Mutations in a minibinder against a carrier domain-containing protein

The target was a carrier domain-containing protein from Actinomycetota.

Target sequence: MANVDSSVDESVKEAVTEALALDDDEVTMESTLMNDLGAESIDLLDILFRIEKSTGVKIEASDLGDYIQGGIPDDEFSDDSEVITAKGAEHLAKIMPQLDPSDVEGSVKADEVIGLFTVQNLVDLVKSRANRAA

Starting binder sequence: MSRRKYTLEELWNMAVLLLERQFGVKSSDIQNLDDLEKYYVELIKKNPNSFVVRMMTDLYEKVKELQ

Computed backbone of the complex, before any changes:
């Protein structure tokens, strides 16, 4: 039952439910943290600290933004109006597979992307950081 | 459904921890609101328009509200 992958899934879901004072059945892997579940920026930070406490995986506040942007320069990730470019949308679809890049490009602003971040996306981030060499 | 409210102690501890990780400072270097504001200003200079600045802004405003 509880192995490394299911332990991370459970720990992340628990961190989310506890930080937001939700019931277990209100949170799914597909739930967006902010848009669906009502998390605000402070709640996201609380969630990251709770995940570190339960898993030992340290995810700093800057890591969310860095993960989303993927090292793409600002002027290539979004345009002068801060709307996501084709290049940005292609990258986002890789790390957030629930997104269709054609729905993102030209439609979503860079500062709105965090609102589309799901519990599953957070689990994937945690797992990617857990697998990095120390 | 509803987000829980944070105590001043929780907000303070979150804010201090965020700044410690960003700047490598110790919690003993951040003892009052003036210290917190100092590092908040430095965070803005370092990473303007970043999500970490958004987090810190919300923390700073709530700490000020509850002081």
């Amino acid at each position: 039952m509880a192995n490394v992958d299911s332990s991370v899934d459970e720990s992340v879901k628990e961190a989310v439910t506890e930080a937001l004072a939700l019931d277990d059945d209100e949170v799914t892997m597909e739930s967006t943290l902010m848009n669906d579940l009502g998390a605000e920026s402070i709640d996201l930070l609380d969630i990251l600290f709770r995940i570190e406490k339960s898993t030992g995986v340290k995810i700093e506040a800057s890591d969310l933004g860095d993960y989303i942007q993927g090292g793409i320069p600002d002027d290539e990730f979004s345009d002068d109006s801060e709307v996501i470019t084709a290049k940005g949308a292609e990258h986002l679809a890789k790390i957030m597979p629930q997104l269709d890049p054609s729905d993102v490009e030209g439609s979503v602003k860079a500062d709105e992307v965090i609102g589309l971040f799901t519990v599953q996306n957070l689990v994937d981030l945690v797992k990617s950081r857990a697998n990095r060499a120390a | 459904m509803s987000r829980r409210k944070y105590t001043l102690e929780e907000l303070w501890n979150m804010a201090v921890l965020l700044l410690e990780r960003q700047f490598g400072v110790k919690s003993s270097d951040i003892q009052n609101l003036d210290d917190l504001e100092k590092y908040y200003v430095e965070l803005i200079k370092k990473n303007p328009n970043s999500f970490v600045v958004r987090m810190m802004t919300d923390l700073y405003e709530k700490v000020k509200e509850l002081q």

All structures and outcomes described here were predicted computationally and have not been verified by measurement.

1. The predicted effect of L17R on binding was positive. In the starting design, Leu17 in the binder's first helix rested against target Phe49. Arginine kept that contact and added a salt bridge to target Glu52, while binder Arg3 lost its packing against target Asp43. Arginine probably suited the site because its aliphatic stem could cover the aromatic ring while its charged tip reached the neighboring carboxylate. This variant became the parent sequence.

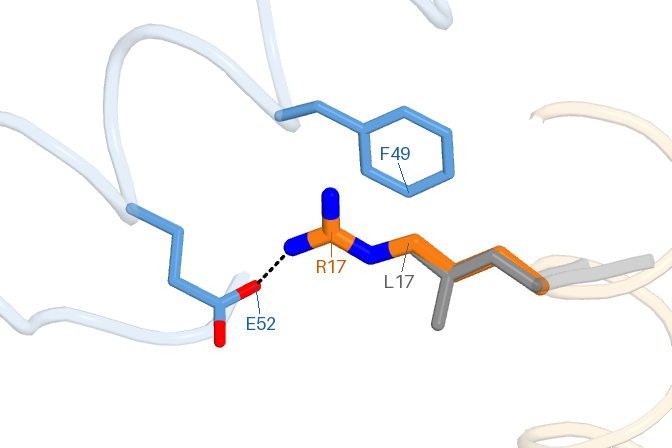
Close-up of L17R, with the old side chain in gray, the new one in orange, and target Phe49 and Glu52 in blue. Only one of the repeated predictions is pictured each time, with dashes for its possible hydrogen bonds; a bond that most other predictions lack is treated as absent in the text.

2. Following S2P and R54D, predicted affinity decreased relative to the parent sequence, which was retained. Binder Ser2 had grazed target Leu20, and Arg54, in the third helix, had lightly touched target Ser41, Asp111 and Ile114. Neither replacement held a steady contact. Binder Arg4 gained a hydrogen bond to the backbone of target Ala19, but target Ser41 lost its packing with binder Phe51 and its hydrogen bond with binder Asp58. An acid near target Asp111 may have been unfavorable, although the mutations were not separated.

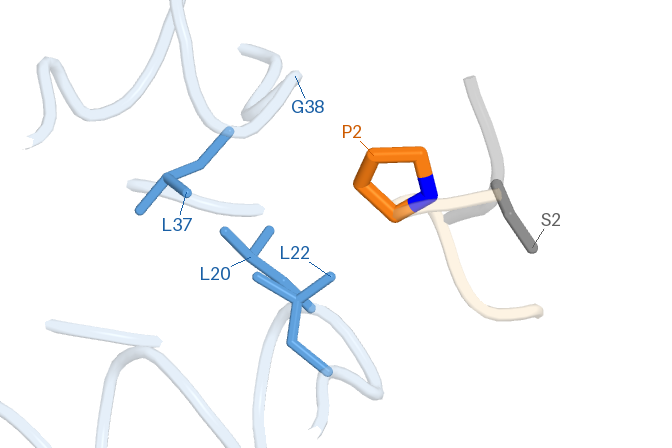
The S2P site with target Leu20, Leu22, Leu37 and Gly38.

3. With S2P and R3G, modelled binding held about steady, and the parent sequence was kept. Both mutations lay in the binder's N-terminal loop. Pro2 gave up the faint contact with target Leu20, and Gly3 only brushed target Asp43, whereas Arg3 had formed salt bridges with target Glu40 and Asp43. Those ion pairs apparently contributed little in this setting, as is common on flexible termini, where water competes for the charges.

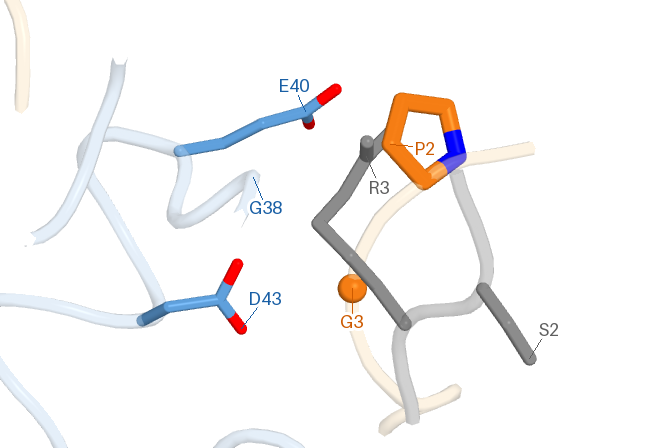
R3G and S2P beside target Gly38, Glu40 and Asp43.

4. For the binder carrying Y6A, association with the target was predicted to be strongly disfavored relative to the parent sequence, and the mutation was dropped. Tyr6, in the binder's N-terminal loop, had lain against target Ile42 and Asp46 and formed hydrogen bonds with target Asp43 and Asp46. The variant could not be placed reliably on the target, so its contacts were unknown. Alanine lacks both ring and hydroxyl, and the result suggested that tyrosine had anchored the loop where nonpolar and acidic surfaces met.

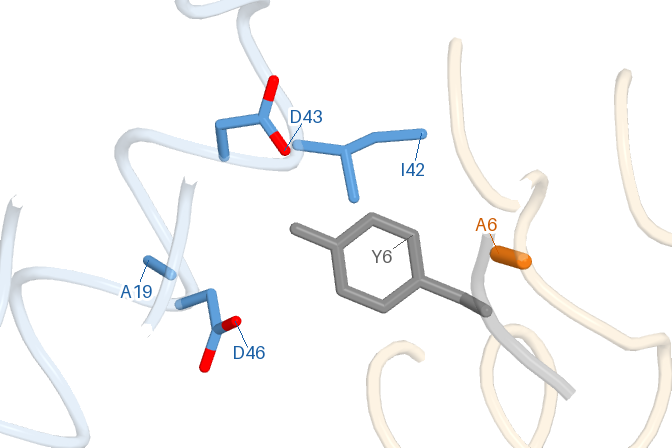
The Y6A site with target Ala19, Ile42, Asp43 and Asp46.

5. The computed effect of S2N on binding was essentially neutral, leaving the parent sequence in place. Binder Ser2 had made only marginal contact with target Leu20, and asparagine found no lasting partner. Exchanging small polar residues at the fringe of the interface seemed to matter little.

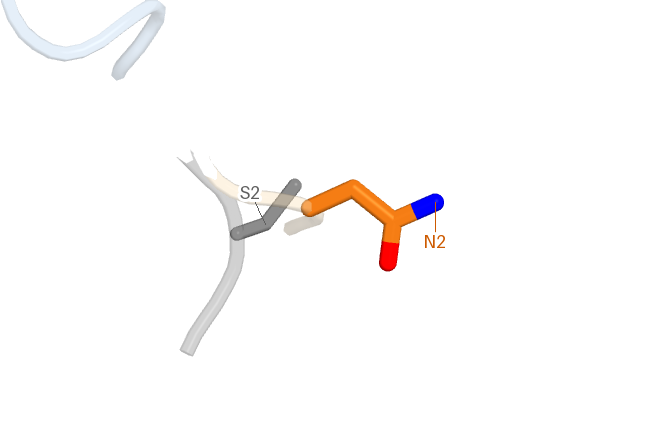
Close-up of S2N, with no target residue near enough to be drawn.

6. After R3N and L18G, expected affinity fell far below that of the parent sequence, and neither was kept. The mutations removed the binder arginine that had paired with target Glu40 and Asp43 and the first-helix leucine that had covered target Leu45 and Ala61. No dependable binding arrangement emerged for the variant. Because loss of Arg3 had been tolerated in trial 3, L18G was the likelier cause, though it was not isolated. Glycine both removes hydrophobic surface and tends to destabilize a helix.

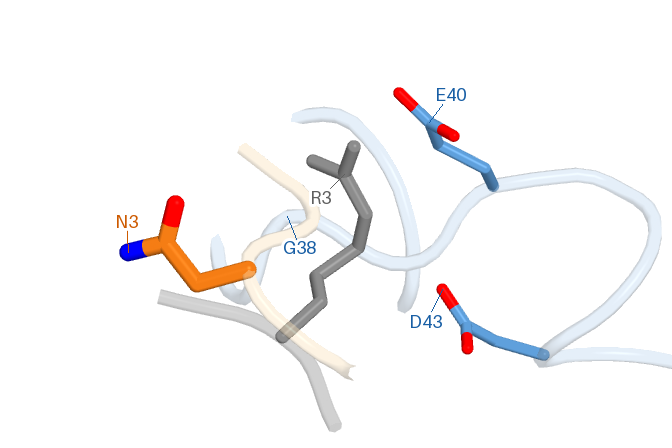
R3N near target Gly38, Glu40 and Asp43, with the variant superimposed on the earlier design's pose.

7. With M1F, predicted binding stayed roughly level with the parent sequence, which remained unchanged. The binder's terminal methionine had skimmed target Gly38 and Glu40, whereas phenylalanine settled against Gly38. This closer contact brought no evident benefit, perhaps because a ring at a mobile chain end buried little surface against a target loop.

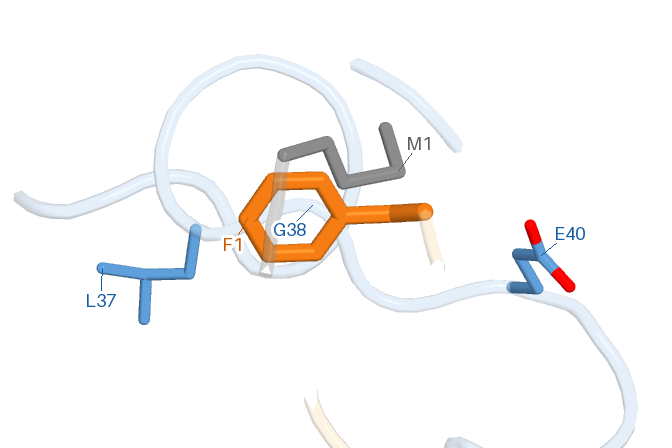
M1F near target Leu37, Gly38 and Glu40, with the old binder superimposed on the new pose.

8. For the binder carrying R3G and R54D, modelled association was much less favorable than for the parent sequence, and the pair was discarded. Neither new residue engaged the target steadily. The salt bridges to target Glu40 and Asp43 disappeared, as did the light contacts of binder Arg54 and the packing of binder Phe51 against target Ser41. Since R3G had been tolerated alongside S2P, suspicion fell on R54D or on the combination, which made the binder considerably more negative opposite an acidic surface.

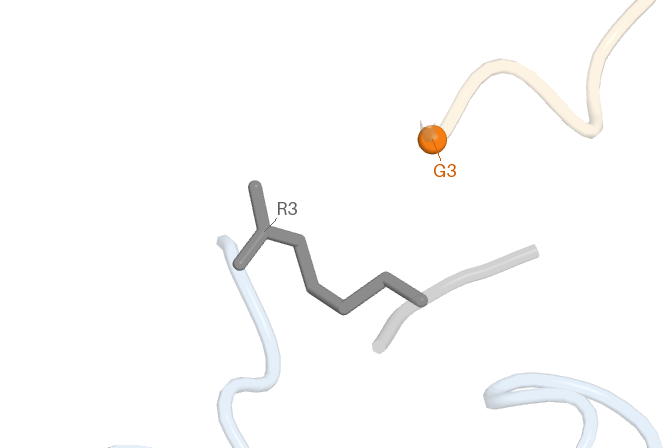
R3G, with the old binder superimposed on the new pose and no target residue close enough to show.

9. The predicted effect of L18N and R21I on binding was strongly negative, so the parent sequence stood. In the binder's first helix, Asn18 scarcely reached target Leu45 and Ala61, which leucine had covered. Ile21 still met target Glu60 but lost arginine's salt bridge to target Glu52 and its contact with target Lys58. Relief of the like-charge approach to Lys58 apparently did not compensate. Either the polar amide on a hydrophobic patch or the missing ion pair could have been responsible.

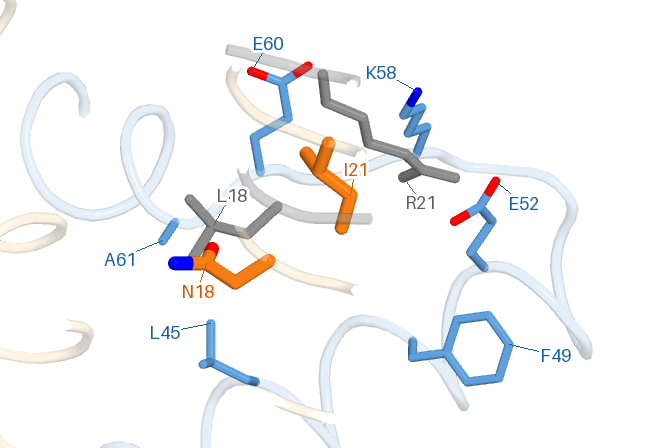
R21I and L18N with target Leu45, Phe49, Glu52, Lys58, Glu60 and Ala61.

10. Following F51L and L59I, computed affinity decreased sharply against the parent sequence, and neither mutation was carried forward. Both lay in the binder's third helix. Phe51 had contacted target Ser41, Leu44 and Ile114, whereas the smaller leucine met Leu64 and Ile114. Binder position 59 touched target Ile42 before and after. Loss of the broad aromatic ring was the more visible change, but this trial could not assign the outcome to it.

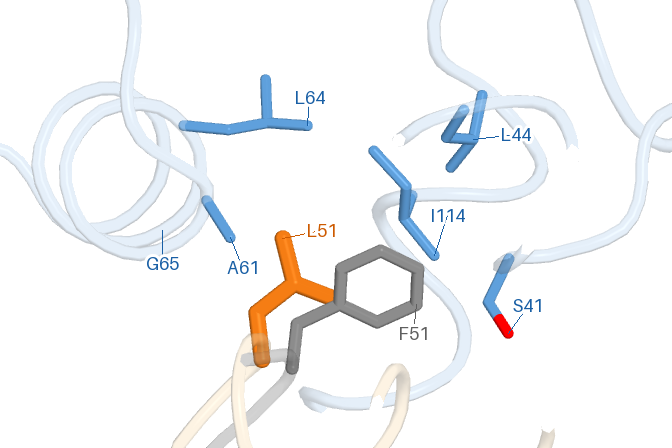
F51L among target Ser41, Leu44, Ala61, Leu64, Gly65 and Ile114.

11. With M55E, predicted binding deteriorated greatly versus the parent sequence, and the mutation was rejected. Met55, in the binder's third helix, had nestled among target Ser41, Leu44, Leu45 and Ala61, of which glutamate retained only Ser41 and Leu45. Among other shifts, binder Tyr6 lost its hydrogen bond to target Asp46, and binder Met14 left target Phe49. The likely penalty was that of stripping water from a carboxylate in a mostly nonpolar site.

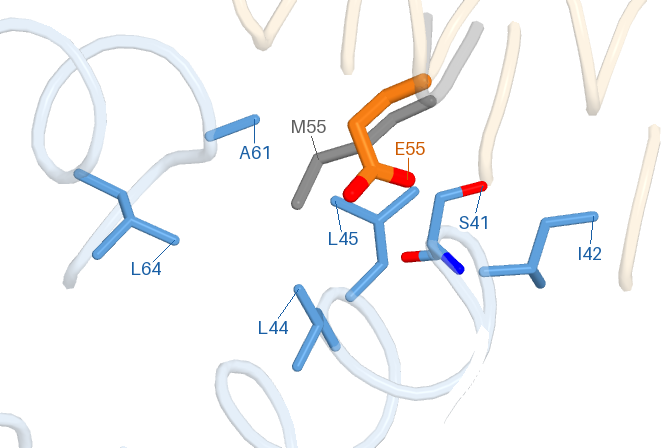
M55E among target Ser41, Ile42, Leu44, Leu45, Ala61 and Leu64.

12. For the binder carrying M1S and N49D, association was predicted to be favored over the parent sequence. Ser1 lost methionine's glancing contacts with target Gly38 and Glu40, and position 49, in the loop before the binder's third helix, had no stable target contact as either residue. The contacts therefore did not explain the gain, and neither mutation could be credited alone. Both joined L17R in the new parent sequence.

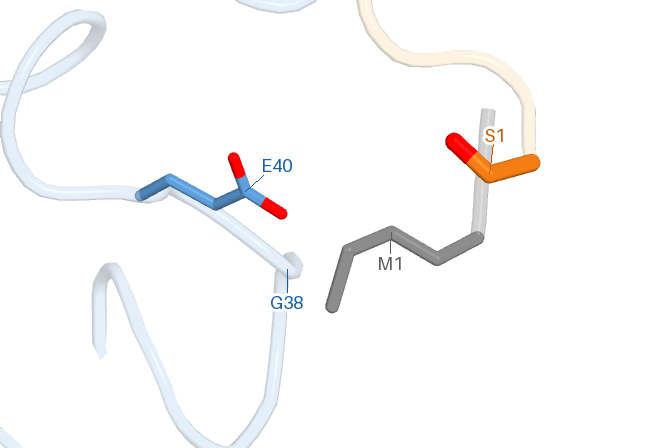
The M1S site with target Gly38 and Glu40.

13. The modelled effect of V41E and R54D on binding was negative, and the new parent sequence was retained. Position 41, in the binder's second helix, made no steady target contact in either form. Binder Arg54 had brushed target Met34, Ser41, Asp111 and Ile114, while aspartate grazed only Ser41. Binder Leu18 lost target Ala61, and binder Asp58 lost its hydrogen bond to target Ser41, as in trial 2. This recurrence suggested that R54D disturbed the region around Ser41, although it was again accompanied by another mutation.

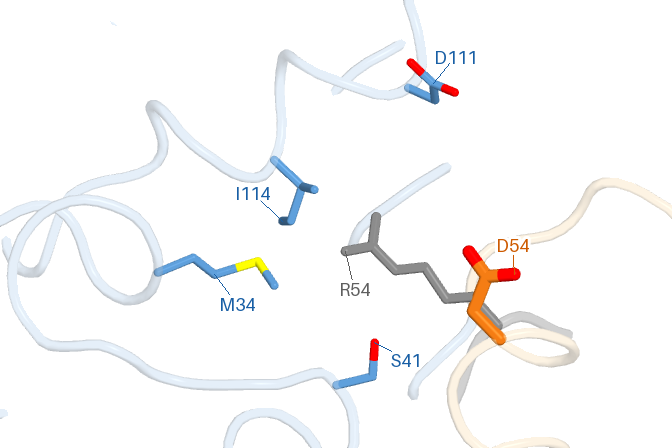
R54D with target Met34, Ser41, Asp111 and Ile114.

14. After V52I and K62R, predicted affinity dropped steeply relative to the parent sequence, and both were set aside. In the binder's third helix, Val52 had fitted against target Ala61 and Ser62, but isoleucine kept only Ala61. Binder Arg62 preserved lysine's contact with target Ile42 and added a salt bridge to target Glu40. The larger isoleucine may have fitted poorly against the target helix, though its share of the loss could not be determined here.

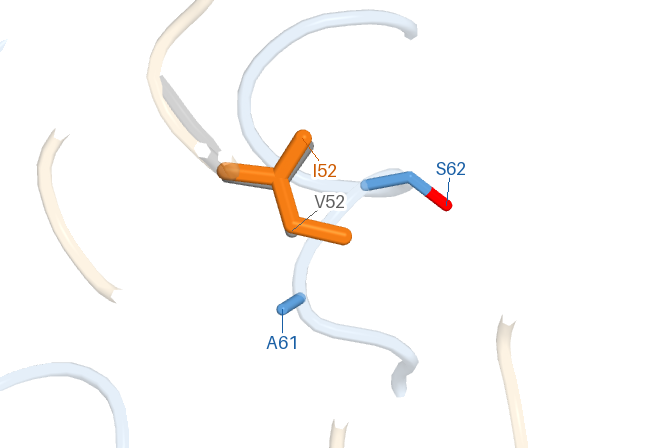
V52I beside target Ala61 and Ser62.

15. With N32T and Y40M, computed binding was about unchanged, and the parent sequence was kept. Binder positions 32, in a loop, and 40, in the second helix, had no persistent contact with the target before or after, consistent with their tolerance. Binder Leu18 lost its contact with target Ala61 at no apparent cost.

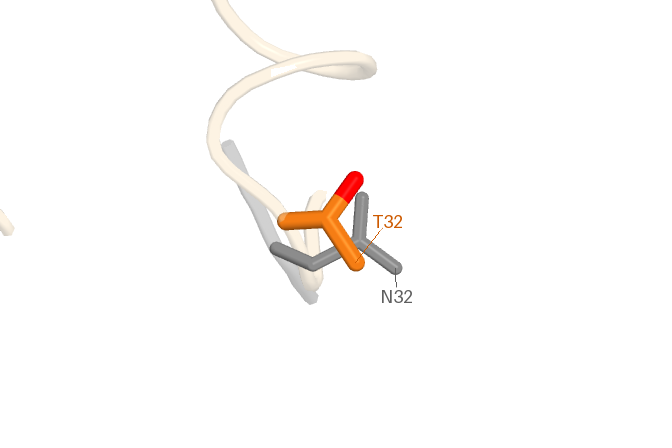
Close-up of N32T, with no target residue within drawing distance.

16. For the binder carrying L59I alone, predicted association was heavily disfavored relative to the parent sequence, and the mutation was not adopted. Isoleucine still lay against target Ile42, but binder Leu11 lost its own contact with that residue, and binder Tyr6 lost its hydrogen bond to target Asp46. Branching closer to the helix backbone plausibly upset the packing around Ile42. This mutation could thus have sufficed for the loss in trial 10, leaving the effect of F51L unresolved.

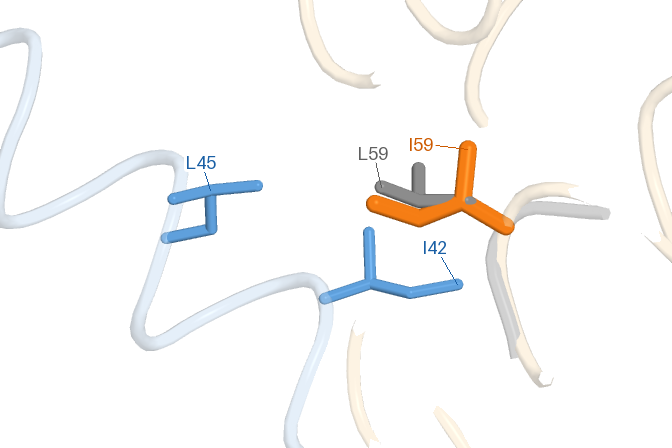
L59I with target Ile42 and Leu45.

17. The expected effect of N47V on binding was negative, so the parent sequence was preserved. Neither residue at this binder loop position contacted the target steadily. Elsewhere, binder Phe51 gained contact with target Met34 and binder Leu18 lost target Ala61, a loss tolerated in trial 15. The contacts offered no clear explanation, although valine may have suited the loop backbone less well than asparagine.

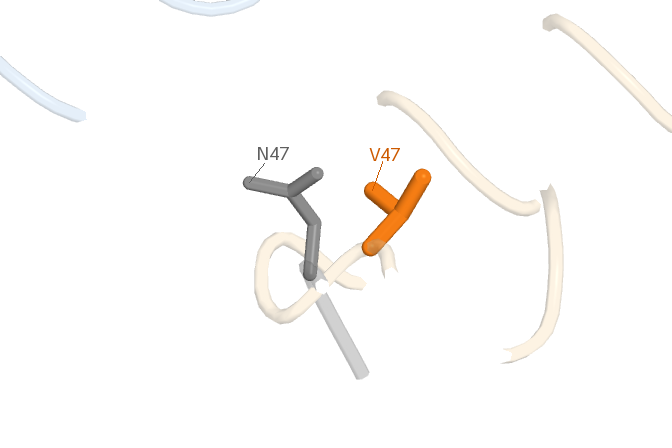
The N47V site, with no target residue close enough to appear.

18. Following K62R alone, modelled affinity decreased relative to the parent sequence, which was again kept. Binder Arg62 maintained the contact with target Ile42 and formed a salt bridge to target Glu40, so the contacts did not account for the decline. An added ion pair need not repay the cost of ordering and desolvating its partners. The larger loss in trial 14 suggested that V52I had imposed a further penalty.

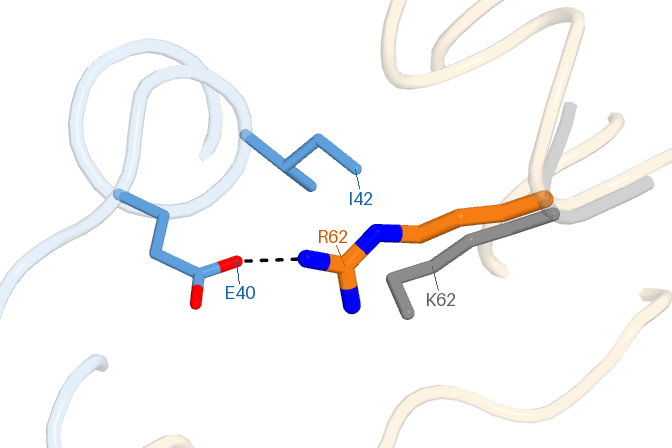
K62R beside target Glu40 and Ile42.

19. With L18V, predicted binding worsened greatly versus the parent sequence, and the mutation was discarded. The shorter valine kept contact with target Leu45 but not Ala61. Binder Leu59 gained target Leu45, while binder Phe51 lost target Ser41, as had also happened in trial 9. Because the Ala61 contact had lapsed harmlessly in trial 15, the penalty more probably reflected reduced hydrophobic volume or valine's poorer fit in a helix. Both explanations were consistent with the glycine and asparagine variants at this position.

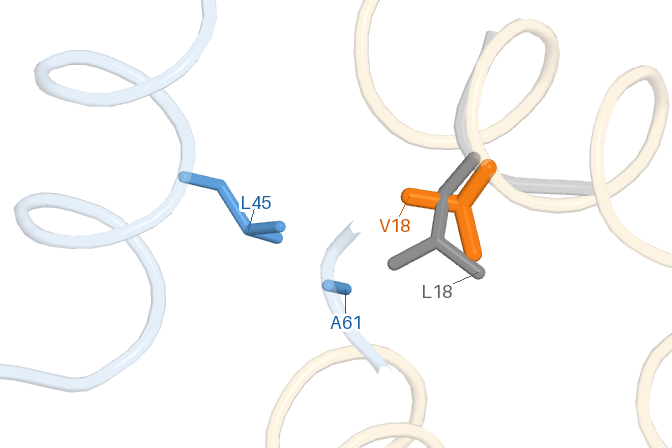
L18V with target Leu45 and Ala61.

The best design overall was that of trial 12, which carried M1S, L17R and N49D. It was predicted to bind far better than the starting design, and its interface was modelled with confidence.

Final binder sequence: SSRRKYTLEELWNMAVRLLERQFGVKSSDIQNLDDLEKYYVELIKKNPDSFVVRMMTDLYEKVKELQ

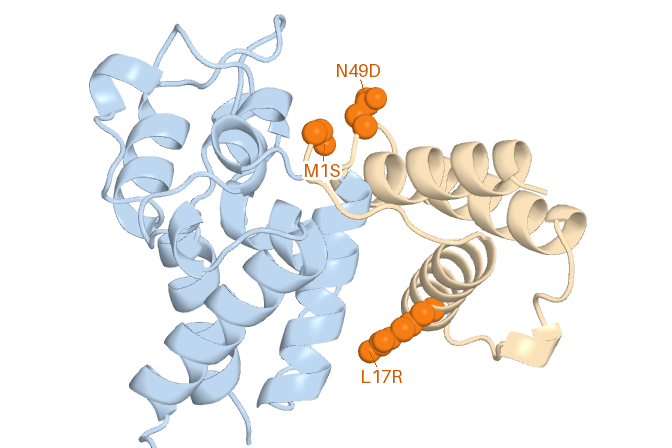
The whole final complex, with the target in pale blue, the binder in pale orange, and side chains that differ from the start as orange spheres.

Taken together, the predictions favored a closely fitted hydrophobic face over target Ile42, Leu44, Leu45, Phe49 and Ala61. Single mutations gave the clearest support for leucine at binder positions 18 and 59, a flexible nonpolar methionine at 55, and tyrosine at 6, which combined packing with hydrogen bonds to target Asp43 and Asp46. Binder Leu11, Met14, Phe51 and Val52 completed this face, and binder Asp58 formed a hydrogen bond with target Ser41, although none of these was tested alone.

At the rim, the predictions favored arginine at binder position 17, spanning target Phe49 and Glu52, and lysine over arginine at 62. Keeping binder Arg21, which paired with target Glu52 and Glu60 in the final design, and binder Arg54 was supported only by combined mutations, as was the benefit of Ser1 with Asp49. The binder's first three positions were comparatively tolerant. The predictions argued against a negative charge in the hydrophobic center, smaller side chains at 6 or 18, β-branched replacements for Leu18 or Leu59, valine at loop position 47 and, probably, aspartate at 54.